The target is the UPF0102 protein YraN from Escherichia coli.

Target sequence: MATVPTRSGSPRQLTTKQTGDAWEVQARRWLEGKGLRFIAANVNERGGEIDLIMREGRTTVFVEVRYRRSALYGGAAASVTRSKQHKLLQTARLWLARHNGSFDTVDCRFDVVAFTGNEVEWIKDAFNDHS

Starting binder: QHELVDVLRGYSKDMVRELAAALDRARDGQQLLDMAAAILKRYEPGISEESERKVLGVLYVAFTDPELRAAIERLAQ

Here is the predicted structure of the unmutated complex.
């Protein structure tokens, strides 16, 4: 029953936010166990989606959740393509603007939580916008 | 939660029953995922990576979520 309050008012939206991908649900719970607070899930802005938005201290953390069954199926679990990075950056920028913020005024970062089977890899500050 | 169980509604009841039994028998999450993957391979040998990922995720969440586990058990009836 314990949930971390969010700035958006409702810690659990009754529509589709709580019913996203099960791996996203698990990543949220895992990050909450690390002390992060939940803000929102499955955030859609023009042409993009962010899996999770969390808070660590005063930092807003945009999280991309990845899964593969085992390392034998190739590719780095934490790797995010440049195209996907661009979409995530754009989506985050729009979300921040809707909440009266920007990359210049809000401490934020982009993390990846990658599941390989039962193992979890958390890559803090996996990429950023240097435009 | 309850909407996560919807992932399983497209599969045979026999498969869902075996998955529910795996939730009861598994000693840890890795064993659960191994058991579930084996069950999926038997019932759904052509399953896509995307579909397999979704099913495994539901079981992984259900392992520590009593409400989702109960929903899966009801679906298995």
């Amino acid at each position: 029953m314990a949930t971390v309050p969010t700035r958006s008012g409702s810690p659990r939206q009754l529509t589709t936010k709580q019913t996203g991908d099960a791996w996203e649900v698990q990543a949220r719970r895992w990050l909450e166990g690390k002390g992060l607070r939940f803000i929102a899930a499955n955030v859609n802005e023009r042409g993009g989606e962010i899996d999770l938005i969390m808070r660590e201290g005063r930092t807003t953390v945009f999280v991309e959740v990845r899964y593969r069954r085992s390392a034998l199926y190739g590719g780095a679990a934490a790797s995010v393509t440049r195209s996907k990075q661009h979409k995530l950056l754009q989506t985050a920028r729009l979300w921040l603007a809707r909440h009266n913020g920007s990359f210049d005024t809000v401490d934020c970062r982009f993390d990846v939580v990658a599941f390989t089977g039962n193992e979890v890899e958390w890559i803090k500050d996996a990429f950023n916008d240097h435009s | 939660q309850h909407e996560l169980v919807d992932v399983l509604r497209g599969y045979s009841k026999d498969m869902v029953r075996e998955l529910a039994a795996a939730l009861d028998r598994a000693r840890d999450g890795q064993q659960l995922l191994d058991m579930a993957a084996a069950i999926l391979k038997r019932y759904e040998p052509g399953i896509s990576e995307e579909s397999e990922r979704k099913v495994l995720g539901v079981l992984y969440v259900a392992f520590t979520d009593p409400e989702l586990r109960a929903a899966i058990e009801r679906l298995a009836q």

All structures and binding changes described here are computational predictions, not measurements.

Step 1 puts phenylalanine in place of the binder's Leu33, lysine in place of Leu56 and tyrosine in place of Gly57, and is predicted to weaken binding greatly. In the parent sequence, Leu33 rests against target Trp23 and Gly117, while the other two graze Trp23. The variant has no reliable pose; crowding near Trp23 is plausible, but no edit can be singled out.

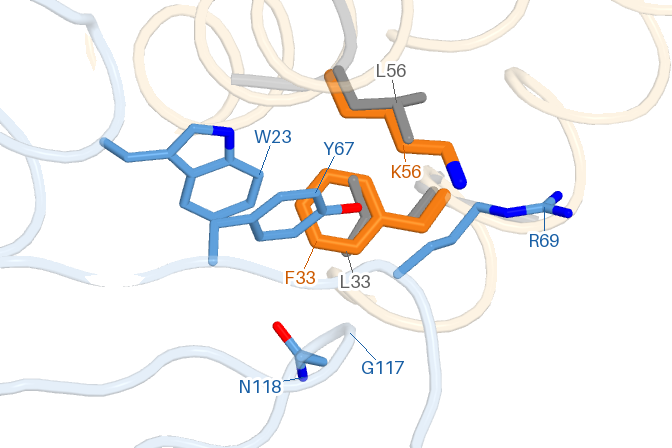
Phenylalanine and lysine (orange) in place of Leu33 and Leu56 (gray), overlaid on the parent pose near target Trp23, Tyr67 and Arg69 (blue). In every panel, a dashed line is a polar contact in that particular model; only those that persist from model to model count as bonds in the text.

Step 2, with aspartate in place of Glu3, threonine in place of Glu52 and histidine in place of Arg53, comes out far behind in the prediction. The original residues respectively hydrogen-bond to target Thr19 and form salt bridges with target Arg69 and Asp21. Removing both charge pairs may explain why no dependable complex emerges.

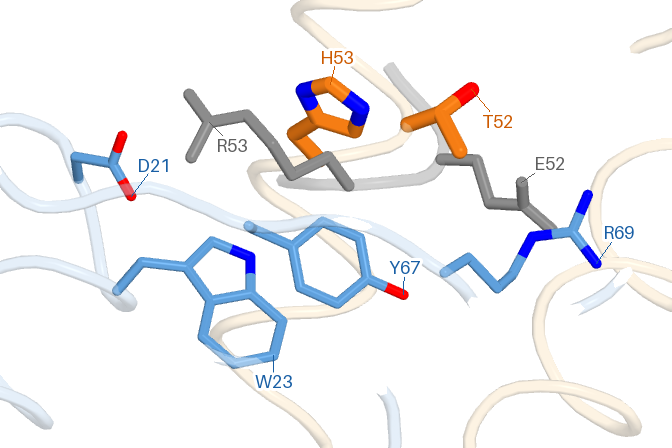
Histidine and threonine in place of Arg53 and Glu52, near target Asp21 and Arg69.

Step 3 combines valine in place of Leu4, histidine in place of Leu33 and isoleucine in place of Glu49, and is strongly disfavored by the calculation. The binder cannot be placed reliably. Glu49 has no stable contact to lose, so suspicion falls on the leucines, which cover target Ala22, Val25, Trp23 and Gly117.

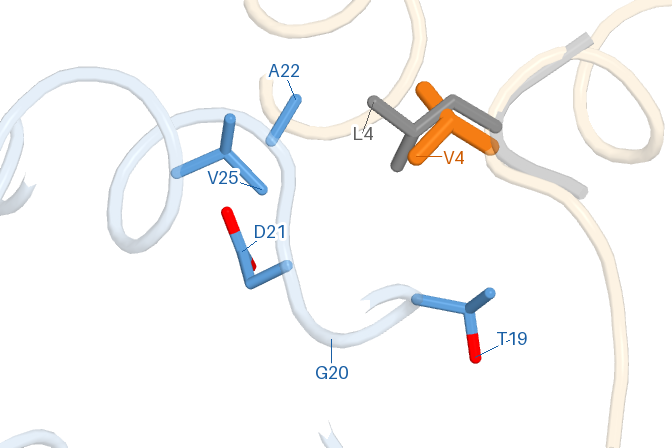
Valine in place of Leu4, overlaid on the parent pose near target Ala22 and Val25.

In step 4, with asparagine in place of Arg53, predicted affinity decreases. Asparagine keeps the backbone hydrogen bond to target Trp23 and contact with target Tyr67, but loses the Asp21 salt bridge and Trp23 packing, probably because it is short and neutral. The binder shifts, pairing its Glu49 with target Arg68 and breaking Glu3's bond to target Thr19.

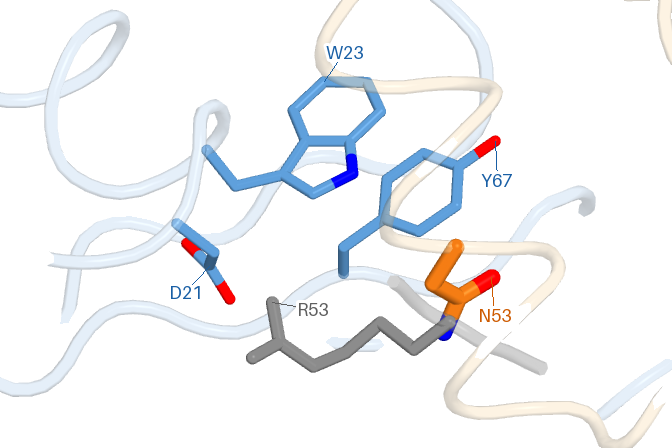
Asparagine in place of Arg53, with target Asp21, Trp23 and Tyr67.

Step 5 has glutamine in place of Glu3, phenylalanine in place of Leu4 and glycine in place of Asp65, and the variant is predicted to bind worse. Glu3's hydrogen bond to target Thr19 and Asp65's salt bridge to target Arg29 disappear, although phenylalanine still covers target Ala22 and Val25. The pose also moves, trading hydrogen bonds to target Asn118 for other contacts, so the cause is unresolved.

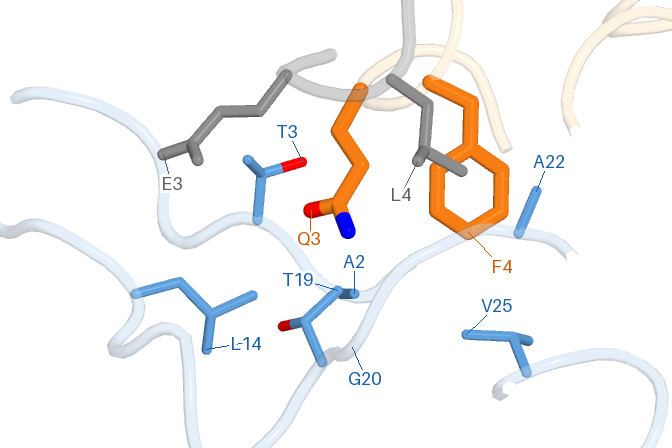
Phenylalanine and glutamine in place of Leu4 and Glu3, near target Thr19, Ala22 and Val25.

Step 6, proline in place of Arg53, is disfavored by the calculation. As with asparagine, the salt bridge to target Asp21 and packing against Trp23 vanish, along with Glu3's bond to target Thr19. Proline may also strain the binder's fourth helix.

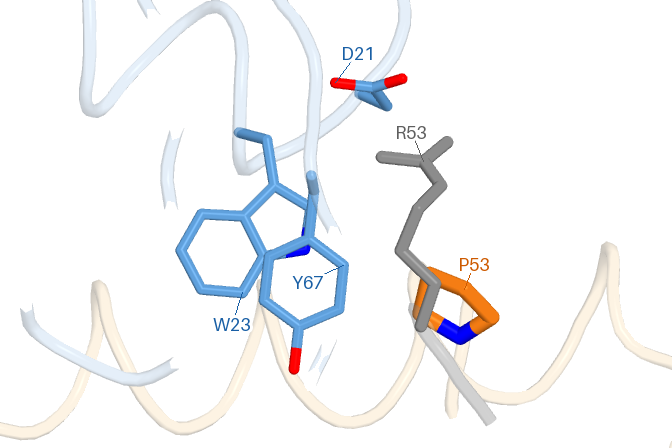
Proline in place of Arg53, beside target Asp21, Trp23 and Tyr67.

In step 7, with arginine in place of Phe63, predicted affinity increases. This fourth-helix phenylalanine has no lasting target contact, and arginine only brushes target Asn118, while Glu3's bond to target Thr19 is lost. These contacts do not explain the gain. The edit joins the parent sequence.

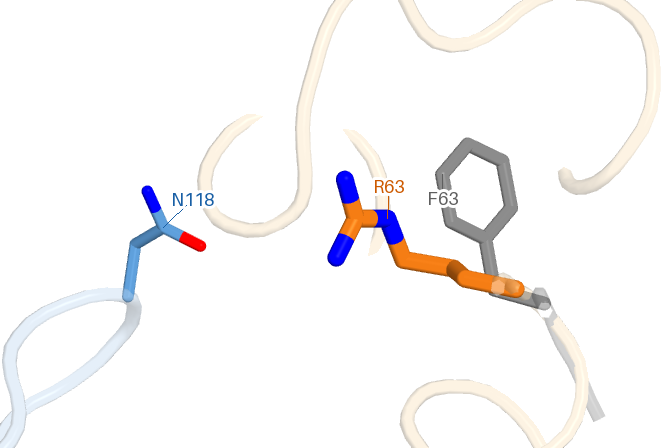
Arginine in place of Phe63, near target Asn118.

Step 8, glutamine in place of Leu4, comes out behind in the prediction. From the first helix, leucine lies against target Ala22 and Val25. Glutamine hydrogen-bonds to the target backbone at Gly20 and Ala22 but leaves Val25. Although contacts also change elsewhere, this suggests that the nonpolar patch rewards hydrophobic cover more than added hydrogen bonds.

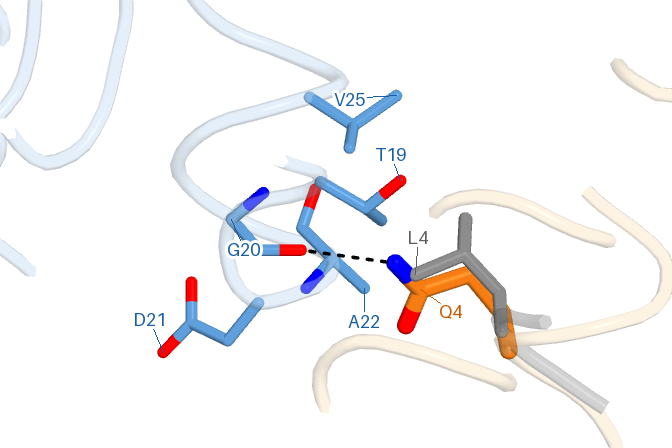
Glutamine in place of Leu4, with target Gly20, Ala22 and Val25.

Step 9 puts leucine in place of Arg53, and predicted affinity decreases sharply. Leucine still touches target Tyr67 but neither pairs with Asp21 nor lies against Trp23. The pose shifts, and binder Leu33 also leaves Trp23. Hydrophobic bulk apparently cannot replace arginine's reach and charge.

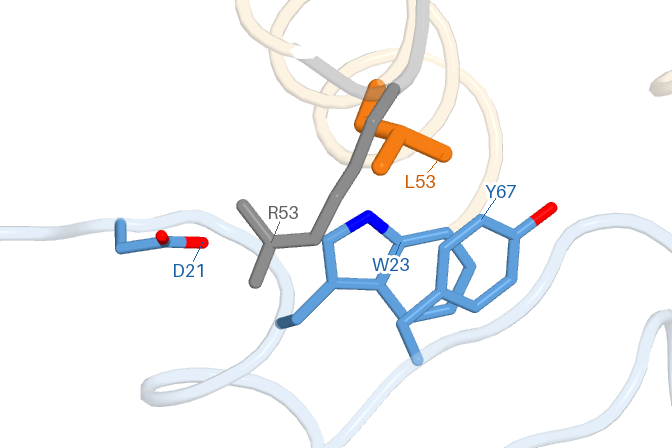
Leucine in place of Arg53, near target Asp21, Trp23 and Tyr67.

Step 10, serine in place of Gly57, is predicted to weaken binding greatly. Glycine, in the fourth helix, lightly touches target Ala22 and Trp23, and with serine no trustworthy pose is found. Such a large effect from a small addition suggests there is no room for a side chain, which would also fit step 1.

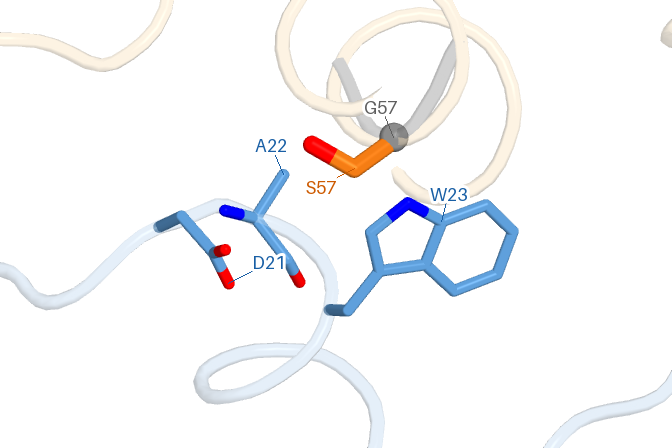
Serine in place of Gly57, overlaid on the parent pose near target Ala22 and Trp23.

Step 11 brings arginine in place of Gly29, aspartate in place of Ser48 and aspartate in place of Leu56, and comes out far ahead in the prediction. Where Leu56 only skims the surface, Asp56 packs against and hydrogen-bonds to target Tyr67 and forms a salt bridge with target Arg69. Binder Arg29 makes a backbone hydrogen bond to target Asn118, which binder Asp28 now also engages; Asp48 makes no stable contact. Binder Leu33 and Tyr60 give up some packing. Asp56 looks the likeliest contributor, since its carboxylate suits both a hydroxyl and a positive charge, but it is not tested alone. All three edits enter the parent sequence.

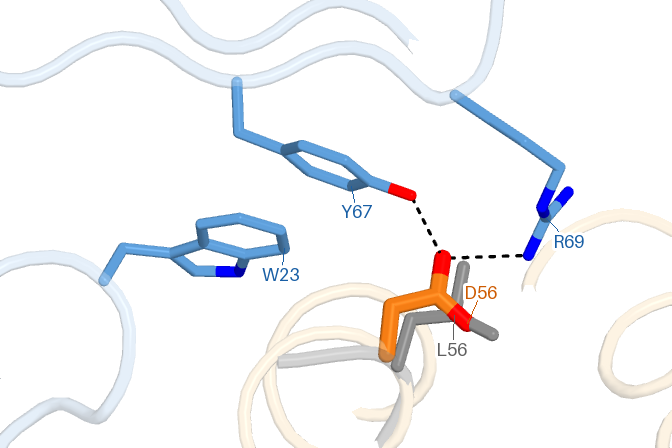
Aspartate in place of Leu56, with the earlier binder overlaid on the new pose near target Tyr67 and Arg69.

In step 12, a variant with lysine in place of Asp56, valine in place of Gly57 and histidine in place of Val61 is predicted to bind much worse. No reliable complex results. Lysine may repel target Arg69, aspartate's partner, while valine and histidine may crowd the surface around target Ala22.

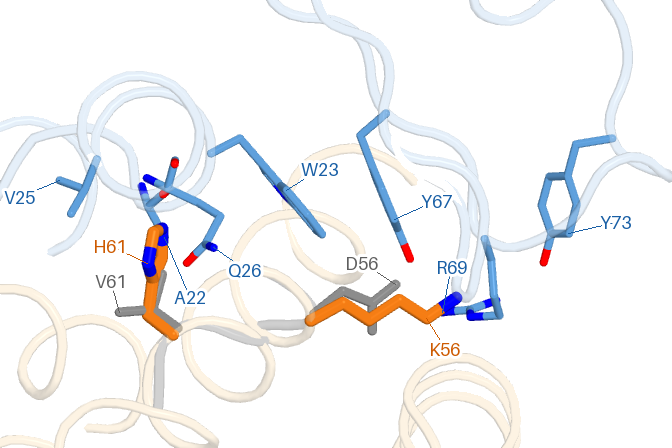
Histidine and lysine in place of Val61 and Asp56, overlaid on the parent pose near target Ala22, Tyr67 and Arg69.

Step 13 puts leucine in place of Arg53 in the updated parent sequence and is heavily disfavored by the calculation. This time the binder has no dependable placement. The contacts added in step 11 apparently cannot make up for arginine's hold on target Asp21 and Trp23.

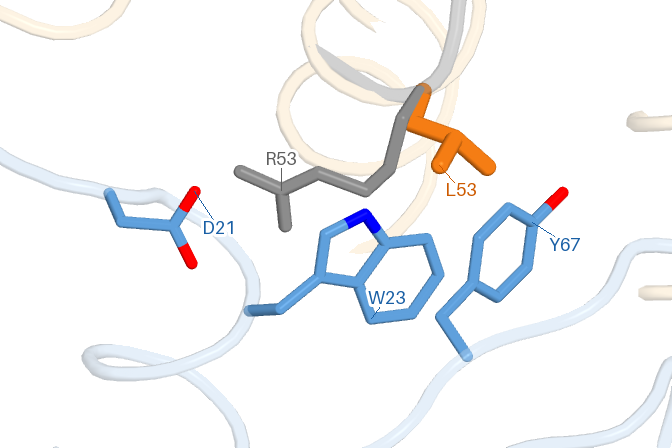
Leucine in place of Arg53, overlaid on the parent pose beside target Asp21, Trp23 and Tyr67.

Step 14 combines aspartate in place of Gln1, leucine in place of Arg53 and leucine in place of Tyr60; predicted affinity decreases steeply. In the parent sequence, Gln1 hydrogen-bonds to target Arg29, and Tyr60 nestles against target Trp23, Gln26 and Phe115. No convincing pose remains, but leucine at 53 does that alone, so the other edits cannot be judged.

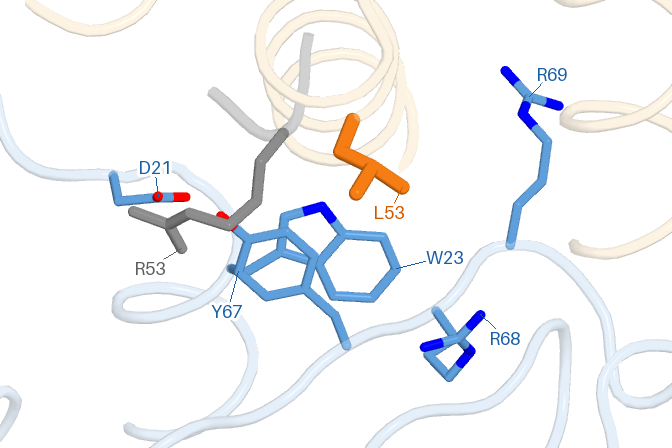
Leucine in place of Arg53, with target Asp21, Trp23, Tyr67 and Arg69.

Step 15, with tyrosine in place of Leu4, serine in place of Asp6 and tryptophan in place of Ala37, comes out far behind in the prediction. Tyrosine keeps target Ala22 but loses Val25, tryptophan meets target Arg69 as alanine does, and position 6 has no stable contact either way. Binder Arg53 loses its packing against target Tyr67. The larger rings may fit poorly, though these modest changes only partly explain the drop.

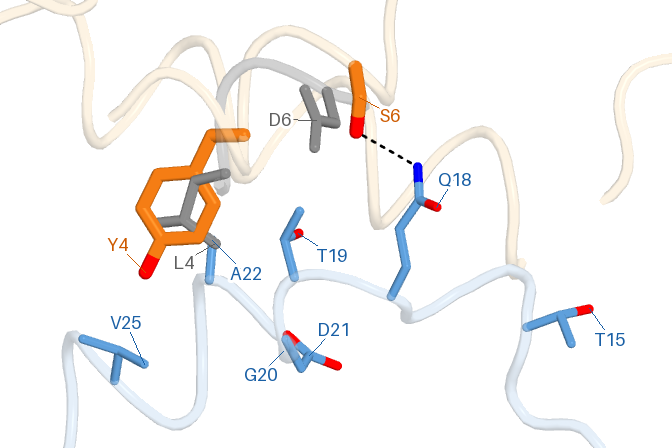
Tyrosine and serine in place of Leu4 and Asp6, near target Thr19, Ala22 and Val25.

Step 16, isoleucine in place of Arg53, is predicted to weaken binding. The salt bridge to target Asp21 and packing against Trp23 are again lost. As the pose moves, binder Glu52 parts from target Arg69 and binder Leu4 from target Val25, suggesting that arginine helps orient the whole binder.

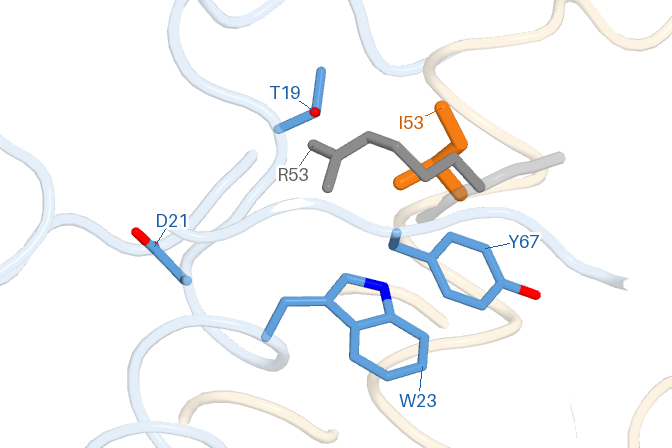
Isoleucine in place of Arg53, beside target Asp21, Trp23 and Tyr67.

In step 17, the design with asparagine in place of Val61 is predicted to bind worse. Valine's packing against target Ala22 gives way to hydrogen bonds with that residue's backbone and with target Arg29. As in step 8, the new bonds may not repay the cost of stripping water from an amide.

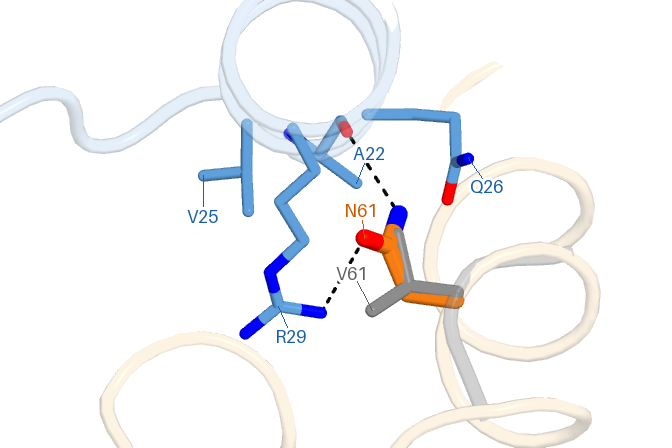
Asparagine in place of Val61, near target Ala22 and Arg29.

The best design, predicted to bind far better than the start, carries arginine in place of Gly29 and Phe63, and aspartate in place of Ser48 and Leu56.

Its sequence: QHELVDVLRGYSKDMVRELAAALDRARDRQQLLDMAAAILKRYEPGIDEESERKVDGVLYVARTDPELRAAIERLAQ

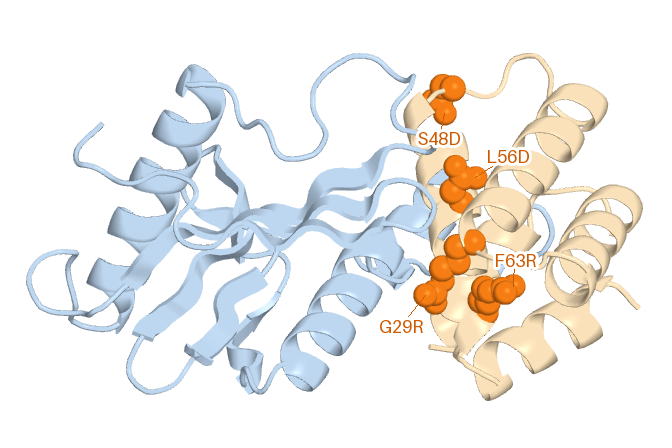
The final complex, with the target pale blue, the binder pale orange and the side chains that differ from the start as orange spheres.

Against this target, the predictions favor a binder anchored by its fourth helix. Position 53 calls for arginine, which pairs with target Asp21 and lies against Trp23 and Tyr67; every replacement tried falls behind. Glycine is favored at 57, and the best design faces target Arg69 with acidic side chains at 52 and 56. Aliphatic Leu4 and Val61 suit the target's Ala22 and Val25 patch. Other modelled contacts, not tested singly, come from aromatic Tyr60 against target Trp23 and Phe115, polar residues 28 to 30 at target Asn118, and Gln1 and Asp65 at target Arg29. The predictions argue against neutral residues at 53, added bulk at 57 and amides at 4 or 61, even when these add hydrogen bonds. Lysine at 56 and aromatic rings at 4 also look unfavorable, though only in combination with other edits.